The target is a bacterial ParB/Sulfiredoxin domain-containing protein.

Target sequence: MISNSSIRITWIKPEIEEEQWEFSRHPAKQEYYQRHAIDWPEIVSASNQGELIPYPRSGELGTIKVSLSYHNYEDYSRYLAKAKRGYRLSYAKMENDLQRNGELTLKAPIILALADDGLLFSGYRRLCLAWNYGMVPYIWLVTLNAADRRKTTAVNAECEKEIPWESSSM

Starting binder: SLLAFLLFVYKIVSSGAPLTFELRELVEKLSDEFEAYAESHDPDDEEFQRIEKFYIKVAFLRADKYGYD

Folding the sequences together gives this model.
Amino acid sequence: MISNSSIRITWIKPEIEEEQWEFSRHPAKQEYYQRHAIDWPEIVSASNQGELIPYPRSGELGTIKVSLSYHNYEDYSRYLAKAKRGYRLSYAKMENDLQRNGELTLKAPIILALADDGLLFSGYRRLCLAWNYGMVPYIWLVTLNAADRRKTTAVNAECEKEIPWESSSM
Amino acid sequence: SLLAFLLFVYKIVSSGAPLTFELRELVEKLSDEFEAYAESHDPDDEEFQRIEKFYIKVAFLRADKYGYD
Repeated sequence: MISNSSIRITWIKPEIEEEQWEFSRHPAKQEYYQRHAIDWPEIVSASNQGELIPYPRSGELGTIKVSLSYHNYEDYSRYLAKAKRGYRLSYAKMENDLQRNGELTLKAPIILALADDGLLFSGYRRLCLAWNYGMVPYIWLVTLNAADRRKTTAVNAECEKEIPWESSSM
Repeated sequence: SLLAFLLFVYKIVSSGAPLTFELRELVEKLSDEFEAYAESHDPDDEEFQRIEKFYIKVAFLRADKYGYD
């Protein structure tokens, strides 16, 4: 691990609409959206109430379990080796600028969370850069509203949800 | 070819085209193809080094035009 106390990364609020492409990108992310009945307007709306949270390499984020940041962890070292040789477009440029200028300003990676079920929505390359330099990056935590969502997915007659098969007795 | 793909993406990015979904897909595909190329080729080969140099130029231009990923 490389640690350089003379370098600094500043993490700022991401522009959620710049990330719309990520919403449509991966089957695994689609499974998350489908599992929780999440659409893009909801993510945009919830992002306005997000917050910057430190996200250490351990991946600890309270009780939230984050998908897509841990299942390929053994590939992380291979990714960094390739990134250092310039194989990943944005990583090579970010590293070059950080080394040349001693500092870098990055939009925080986005983690979506519905209760304890989280998703690394975007920003894996930025996390890898910070972790490779021994830093603790910040992420933009976007908390989705589980209570309102469950109420929506429980569409029924107003009196049916609790005793749907017995409503006819009344 | 990879070189033709590099030239194609370079031309689009250098023209200042909007960062559409289609362009993002092209850039990610280019990155994946270069990684596969690099894994199957000798890093000391002169042709590889020329292609690698151009790939890095495209990467830096993309970031200058559209910001970091």

All structures and changes in binding described here are computed predictions, not measurements.

The first mutant makes the binder substitutions E25D and E39D, both in helix 2, and gives a predicted gain in binding. E25 only grazes target W21, whereas the shorter D25 hydrogen-bonds to it and forms a salt bridge with target R25. Position 39 pairs with target K82 before and after. The new contacts point to D25 as the likelier contributor, though neither substitution is tested alone. This mutant becomes the working design.

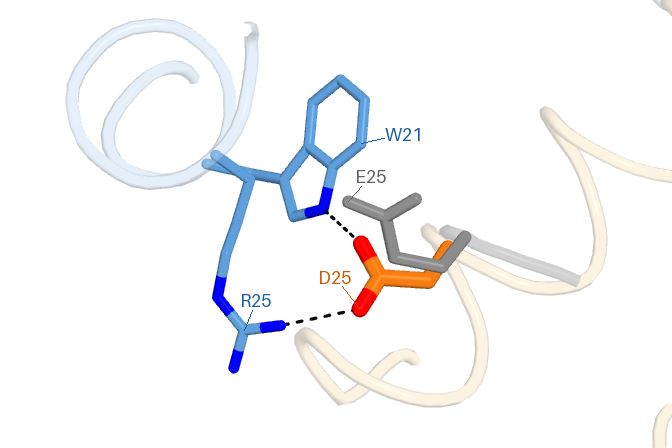
E25D beside target W21 and R25, with the old side chain in gray, the new one in orange and target residues in blue. These views use one predicted model apiece and draw its polar contacts as dashes; a bond that most other predictions lack is treated as absent in the text.

Adding E28Q and F60L brings a predicted gain, and both are kept. Q28 lies against target W21 as the glutamate did, but without a charge. In helix 3, L60 touches only target K93, where the phenylalanine also reached A92 and N96. The binder shifts: its F34 moves from target Y87 to R85, and its E35 meets target K84 and hydrogen-bonds to the backbone of R85. Binder V27 leaves target L89, and binder D32 loses its salt bridge to target R88. The benefit may lie in this new seating as a whole.

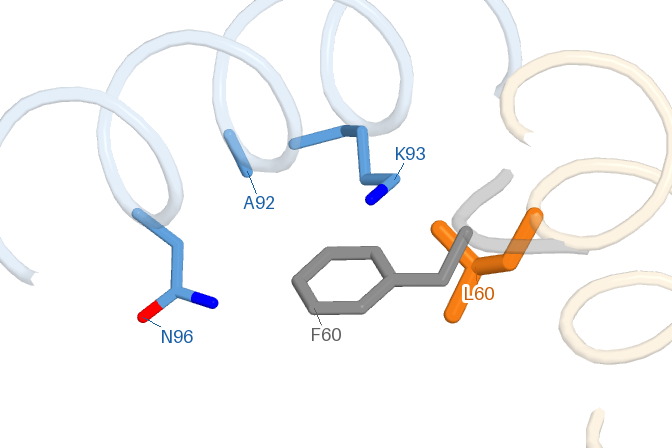
F60L with target A92, K93 and N96.

Q28E together with D64E produces a large predicted loss. The restored E28 still rests on target W21, but in helix 3 the salt bridge from D64 to target K93 dwindles to a glancing contact. The binder also slides, returning its F34 to target Y87 and taking its E35 away from target K84 and the R85 backbone. New salt bridges to target E22 and R88 apparently do not compensate, and the working design stays as it is.

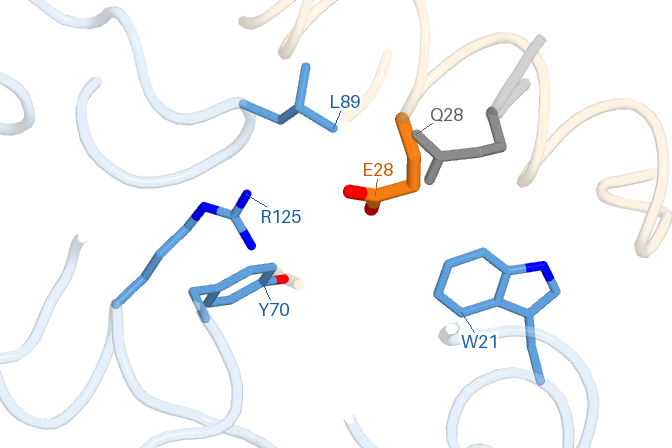
Q28E among target W21, Y70, L89 and R125.

For R24W with D69E, the predicted loss is large. In the working design, R24 leans on target W21, while the C-terminal D69 forms a salt bridge with target R125 and a backbone hydrogen bond with target R126. The mutant cannot be placed reliably on the target, so there are no new contacts to show which substitution does the harm.

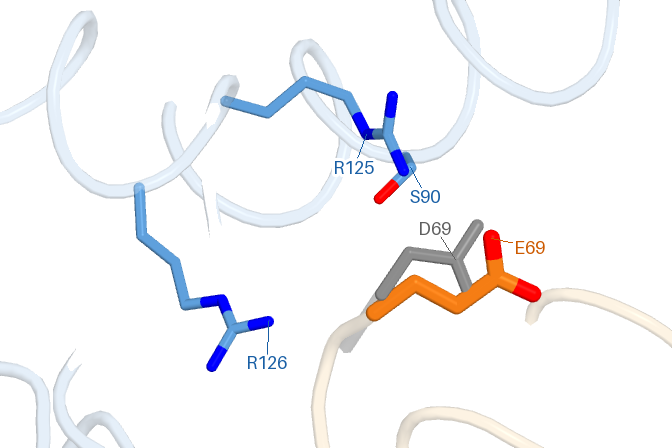
D69E near target S90, R125 and R126.

D64E on its own gives a predicted loss. The salt bridge to target K93 again disappears, and the binder slides just as it does when Q28E is included. Glutamate keeps the charge but adds a methylene, so this pairing seems to depend on reach as well as charge. The loss is smaller than for the double mutant, which suggests that neutral Q28 is preferable to E28, at least alongside E64.

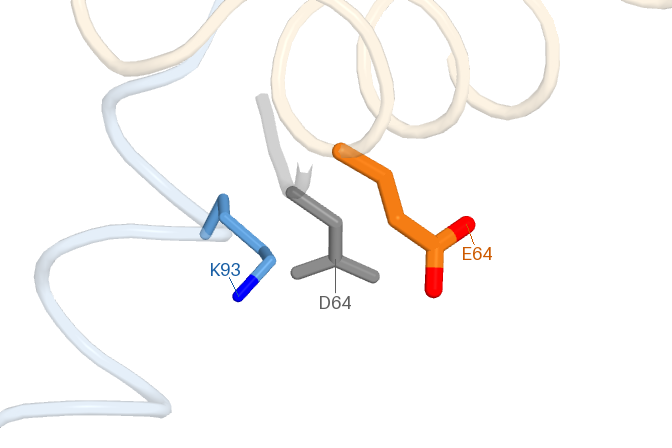
D64E next to target K93.

The triple mutant F21Q, D25Q and D64W shows a large predicted loss. It takes away the ring that covers target Q20, W21, S24 and R25, along with the acids that pair with target R25 and K93. No trustworthy model of the complex emerges. Removing charge pairs from both contacting helices is a plausible cause, but the three effects cannot be separated.

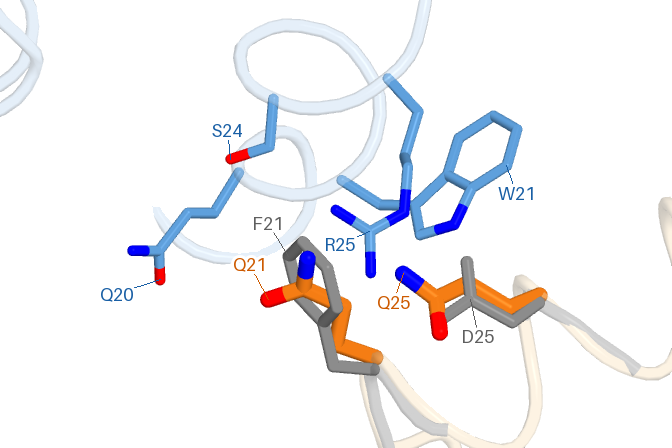
F21Q and D25Q laid onto the working design's pose, with target Q20, W21, S24 and R25.

D25E with E35R results in a large predicted loss, and the mutant's position on the target is uncertain. D25E restores the longer acid that made little contact in the starting binder. E35R reverses the charge of a helix 2 residue that forms a salt bridge with target R85 and hydrogen-bonds to the target backbone at R85 and G86. An arginine there would probably be repelled by target K84 and R85, although the change at 25 may share the blame.

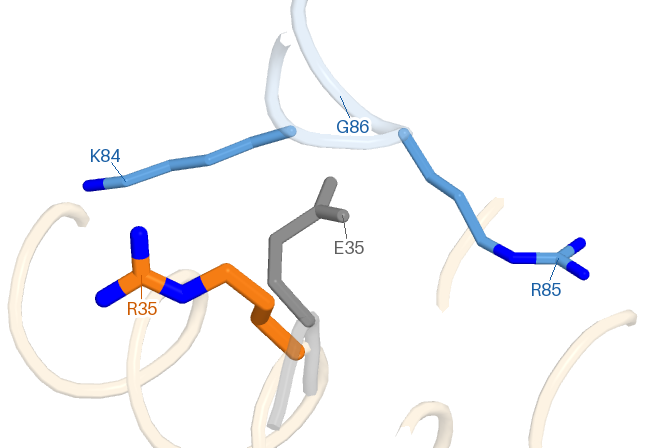
E35R beside target K84, R85 and G86.

Combining A38Y with D69E leads to a predicted loss. Locally little changes: Y38 lies against target R85 as the alanine did, and E69 keeps the links to target R125 and R126. Nearby, however, binder D39 loses its salt bridge to target R85, and binder E35 its hydrogen bond to the backbone of target G86. The bulky tyrosine may disturb its helix 2 neighbors, but a cost from E69 is not excluded.

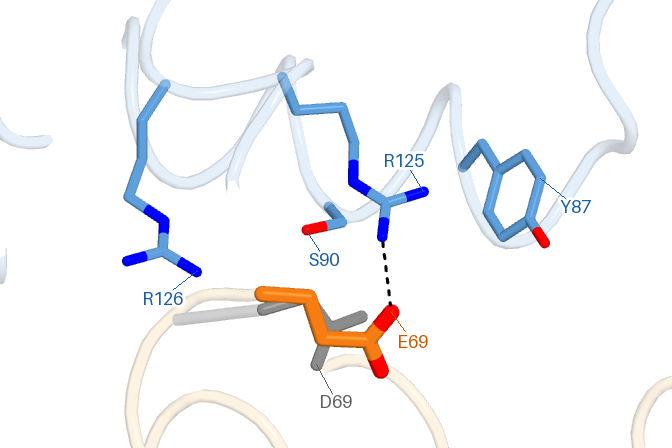
D69E with target Y87, S90, R125 and R126.

R24W, A38T and Y68N together cause a large predicted loss, with no dependable placement of the binder. In the working design, Y68 reaches from the C-terminal loop to target K93, M94, L104 and L106 and hydrogen-bonds to target D97. A small, polar asparagine is unlikely to cover that largely hydrophobic patch. Still, R24W has already appeared in another mutant that could not be placed, so the loss cannot be assigned to Y68N alone.

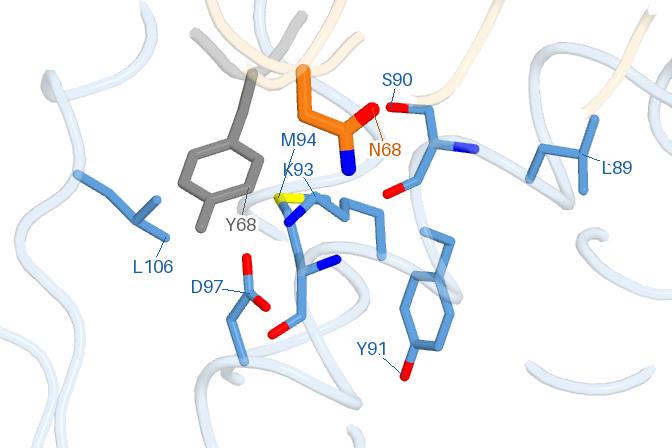
Y68N laid onto the working design's pose, with target residues including K93, M94, D97 and L106.

The mutant carrying D25L, Q28R and L60M comes out as a large predicted loss. L25 touches target W21 but can make neither the aspartate's hydrogen bond nor its salt bridge, and R28 brings a positive charge close to target R25. That target arginine thus trades an acidic partner for a like charge, which is probably costly. M60 adds contact with target L89, but the binder shifts, drawing its F21 off target S24 and R25 and breaking the salt bridge between its D69 and target R125.

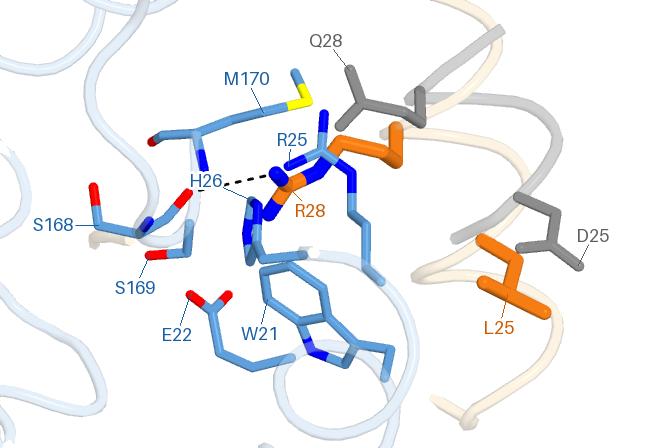
Q28R and D25L with target residues including W21, E22, R25 and H26.

With F21V and D69N, the result is a predicted loss. The smaller V21 still meets target Q20, W21 and R25, giving up only S24. N69 retains the backbone hydrogen bond to target R126 but has no charge to pair with target R125. Binder A38 and D39 also lose their hold on target R85, and binder E35 its bond to target G86. The missing salt bridges are a reasonable explanation, though the valine's share is unknown.

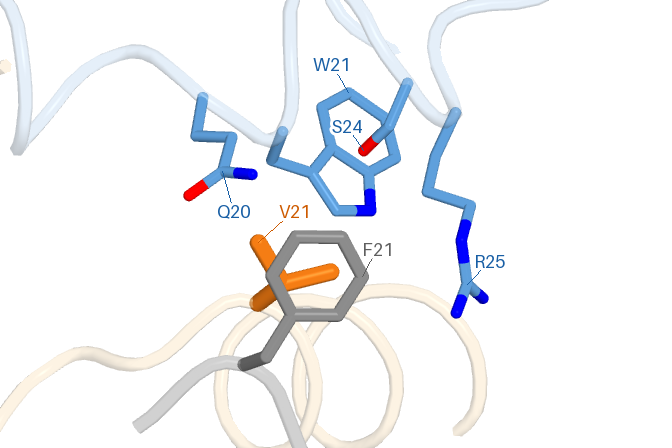
F21V against target Q20, W21, S24 and R25.

Y68W, made alone, gives a large predicted loss. The tyrosine fits against target K93, M94, L104 and L106 and hydrogen-bonds to target D97, whereas the tryptophan mutant finds no reliable position on the target. Its side chain is larger and has no hydroxyl, so it may fit the site poorly, miss the bond to D97, or both. An aromatic ring by itself does not appear to be enough here.

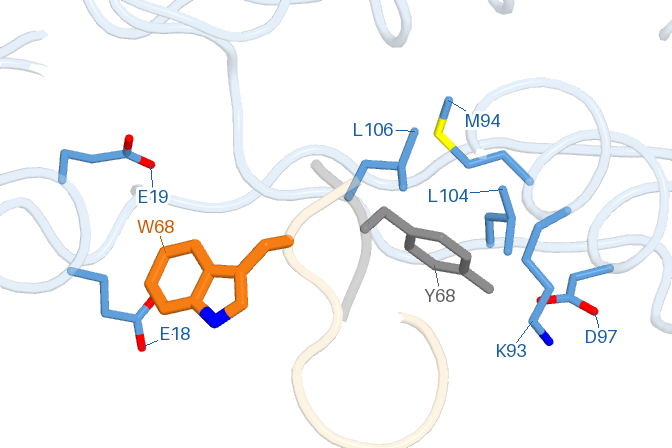
Y68W laid onto the working design's pose, with target residues including K93, M94, D97, L104 and L106.

Three substitutions in helix 3, F48Y, I56T and A59I, yield a predicted gain and enter the working design. A59 hardly reaches target L89, whereas I59 settles against it, and T56 keeps the contact that the isoleucine had with the same leucine. Y48 brushes target R85, where F48 had no steady partner. Fuller hydrophobic cover of target L89 may account for the gain, despite the loss of the hydrogen bond from binder E35 to target G86, but this mutant does not separate the three.

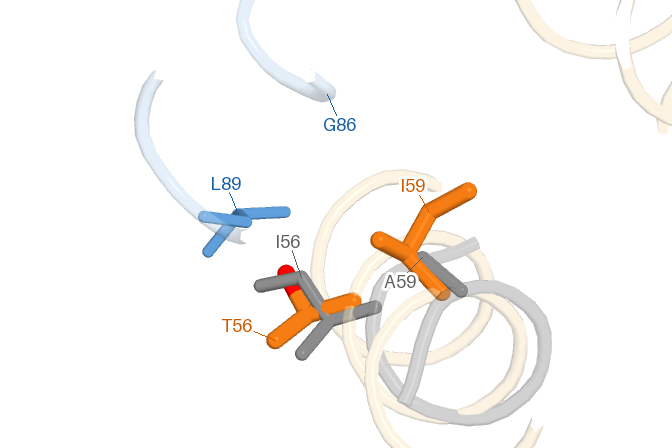
I56T and A59I with target G86 and L89.

Y48T then registers as a predicted loss. The tyrosine's light touch on target R85 gives way to a threonine with no consistent target partner, and binder Y68 no longer rests against target D97. These small changes do not readily explain the result. A large ring at 48 may help support the binder's own fold.

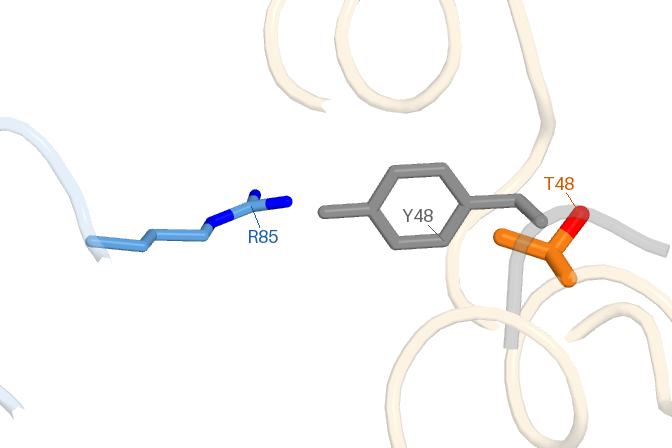
Y48T near target R85.

The single substitution S31I, in helix 2, produces a predicted gain and is carried forward. The serine only skims target K84, while the isoleucine lies across target K84, G86 and Y87. Hydrogen bonds also appear from binder Q28 to target Y87 and from binder Y55 to the backbone of target G86. The larger, nonpolar side chain probably fills a gap and steadies the polar contacts around it.

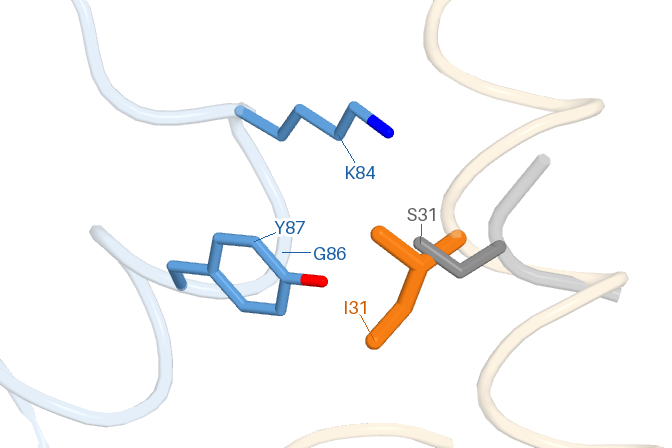
S31I with target K84, G86 and Y87.

D25L, I31V and D39E add up to a large predicted loss. L25 has no lasting contact where the aspartate held target W21 and R25. V31, one carbon smaller than isoleucine, keeps target K84 but loses G86 and Y87. E39 fails to reproduce the salt bridge of D39 to target R85, which also loses its salt bridge with binder E35 and its contact with A38, meeting binder E52 and Y55 instead. All three substituted sites give up contacts, so each may contribute.

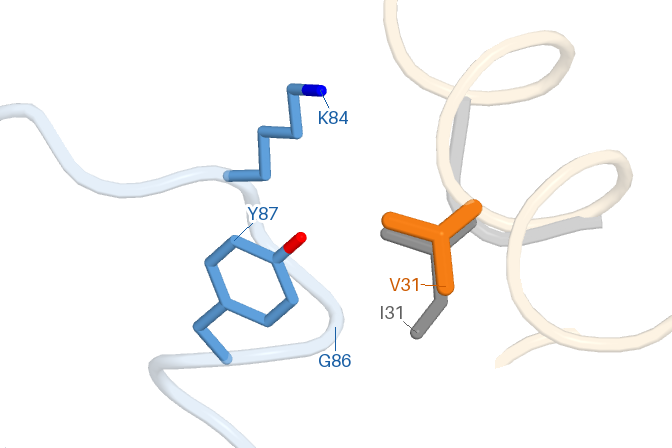
I31V beside target K84, G86 and Y87.

When E35Y is paired with T56S, the outcome is a large predicted loss. S56 still touches target L89. Y35 lies against target K82 and K84, but lacks the glutamate's salt bridge and hydrogen bond to target R85, and binder A38 and D39 lose that arginine too. The contacts implicate E35Y more than T56S, suggesting that the acid at 35 helps organize the cluster around target R85.

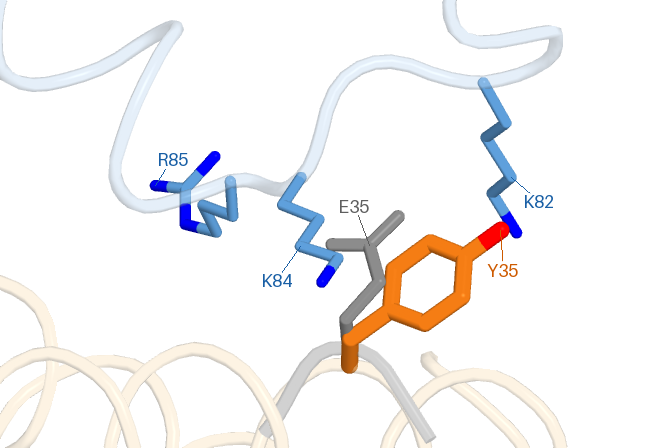
E35Y with target K82, K84 and R85.

F21N leaves predicted binding essentially unchanged, and the working design retains the phenylalanine. N21 stays against target W21 and gives up target Q20. Since a small polar residue does about as well as the ring, this position in helix 2 seems to contribute little to the present interface.

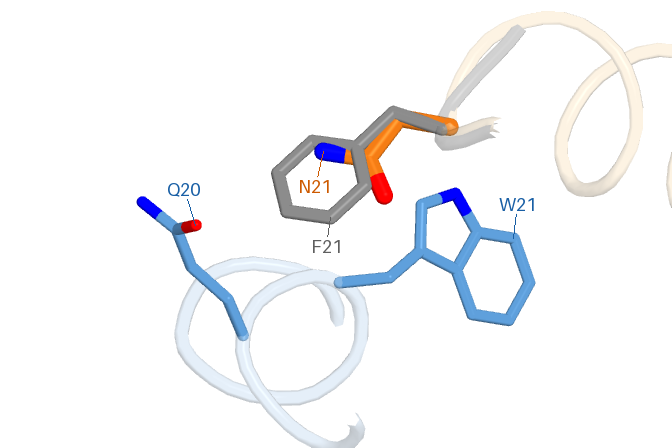
F21N next to target Q20 and W21.

The best design overall is the working design reached with S31I. It carries E25D, E28Q, S31I, E39D, F48Y, I56T, A59I and F60L, and shows a large predicted gain over the starting binder, with a confidently modelled interface.

Final binder: SLLAFLLFVYKIVSSGAPLTFELRDLVQKLIDEFEAYADSHDPDDEEYQRIEKFYTKVILLRADKYGYD

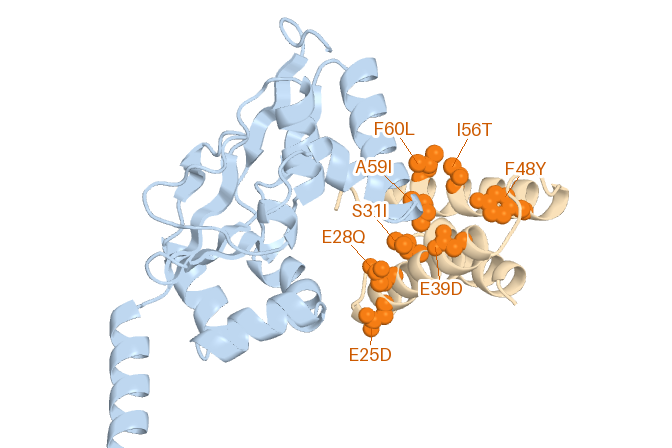
The whole final complex, with the target in pale blue, the binder in pale orange and the side chains that differ from the start as orange spheres.

The predictions favor a binder that meets this target's basic residues with acids of suitable length and covers the nonpolar surface between them. On binder helix 2, that means aspartate at 25 for target W21 and R25, neutral glutamine at 28 for target W21 and Y87, and isoleucine at 31 across target K84, G86 and Y87. Binder D32 pairs with target K84, while binder E35 and D39, with F34 and a small A38, surround target R85. On helix 3, the favored pattern is a substantial hydrophobic residue at 59 against target L89, flanked by binder Y55 and T56, with aspartate at 64 for target K93 and a ring at 48. In the binder's tail, Y68 covers target M94, L104 and L106 and bonds to D97, and an acid at 69 pairs with target R125. Binder position 21 appears more tolerant.

The clearest substitutions to avoid, each a predicted loss by itself, are Y68W, D64E and Y48T. Evidence from combined substitutions is less direct, but it argues against arginine at 28 or 35, tryptophan at 24, tyrosine at 35 or 38, and giving up the aspartate at 25 or the charge at 69.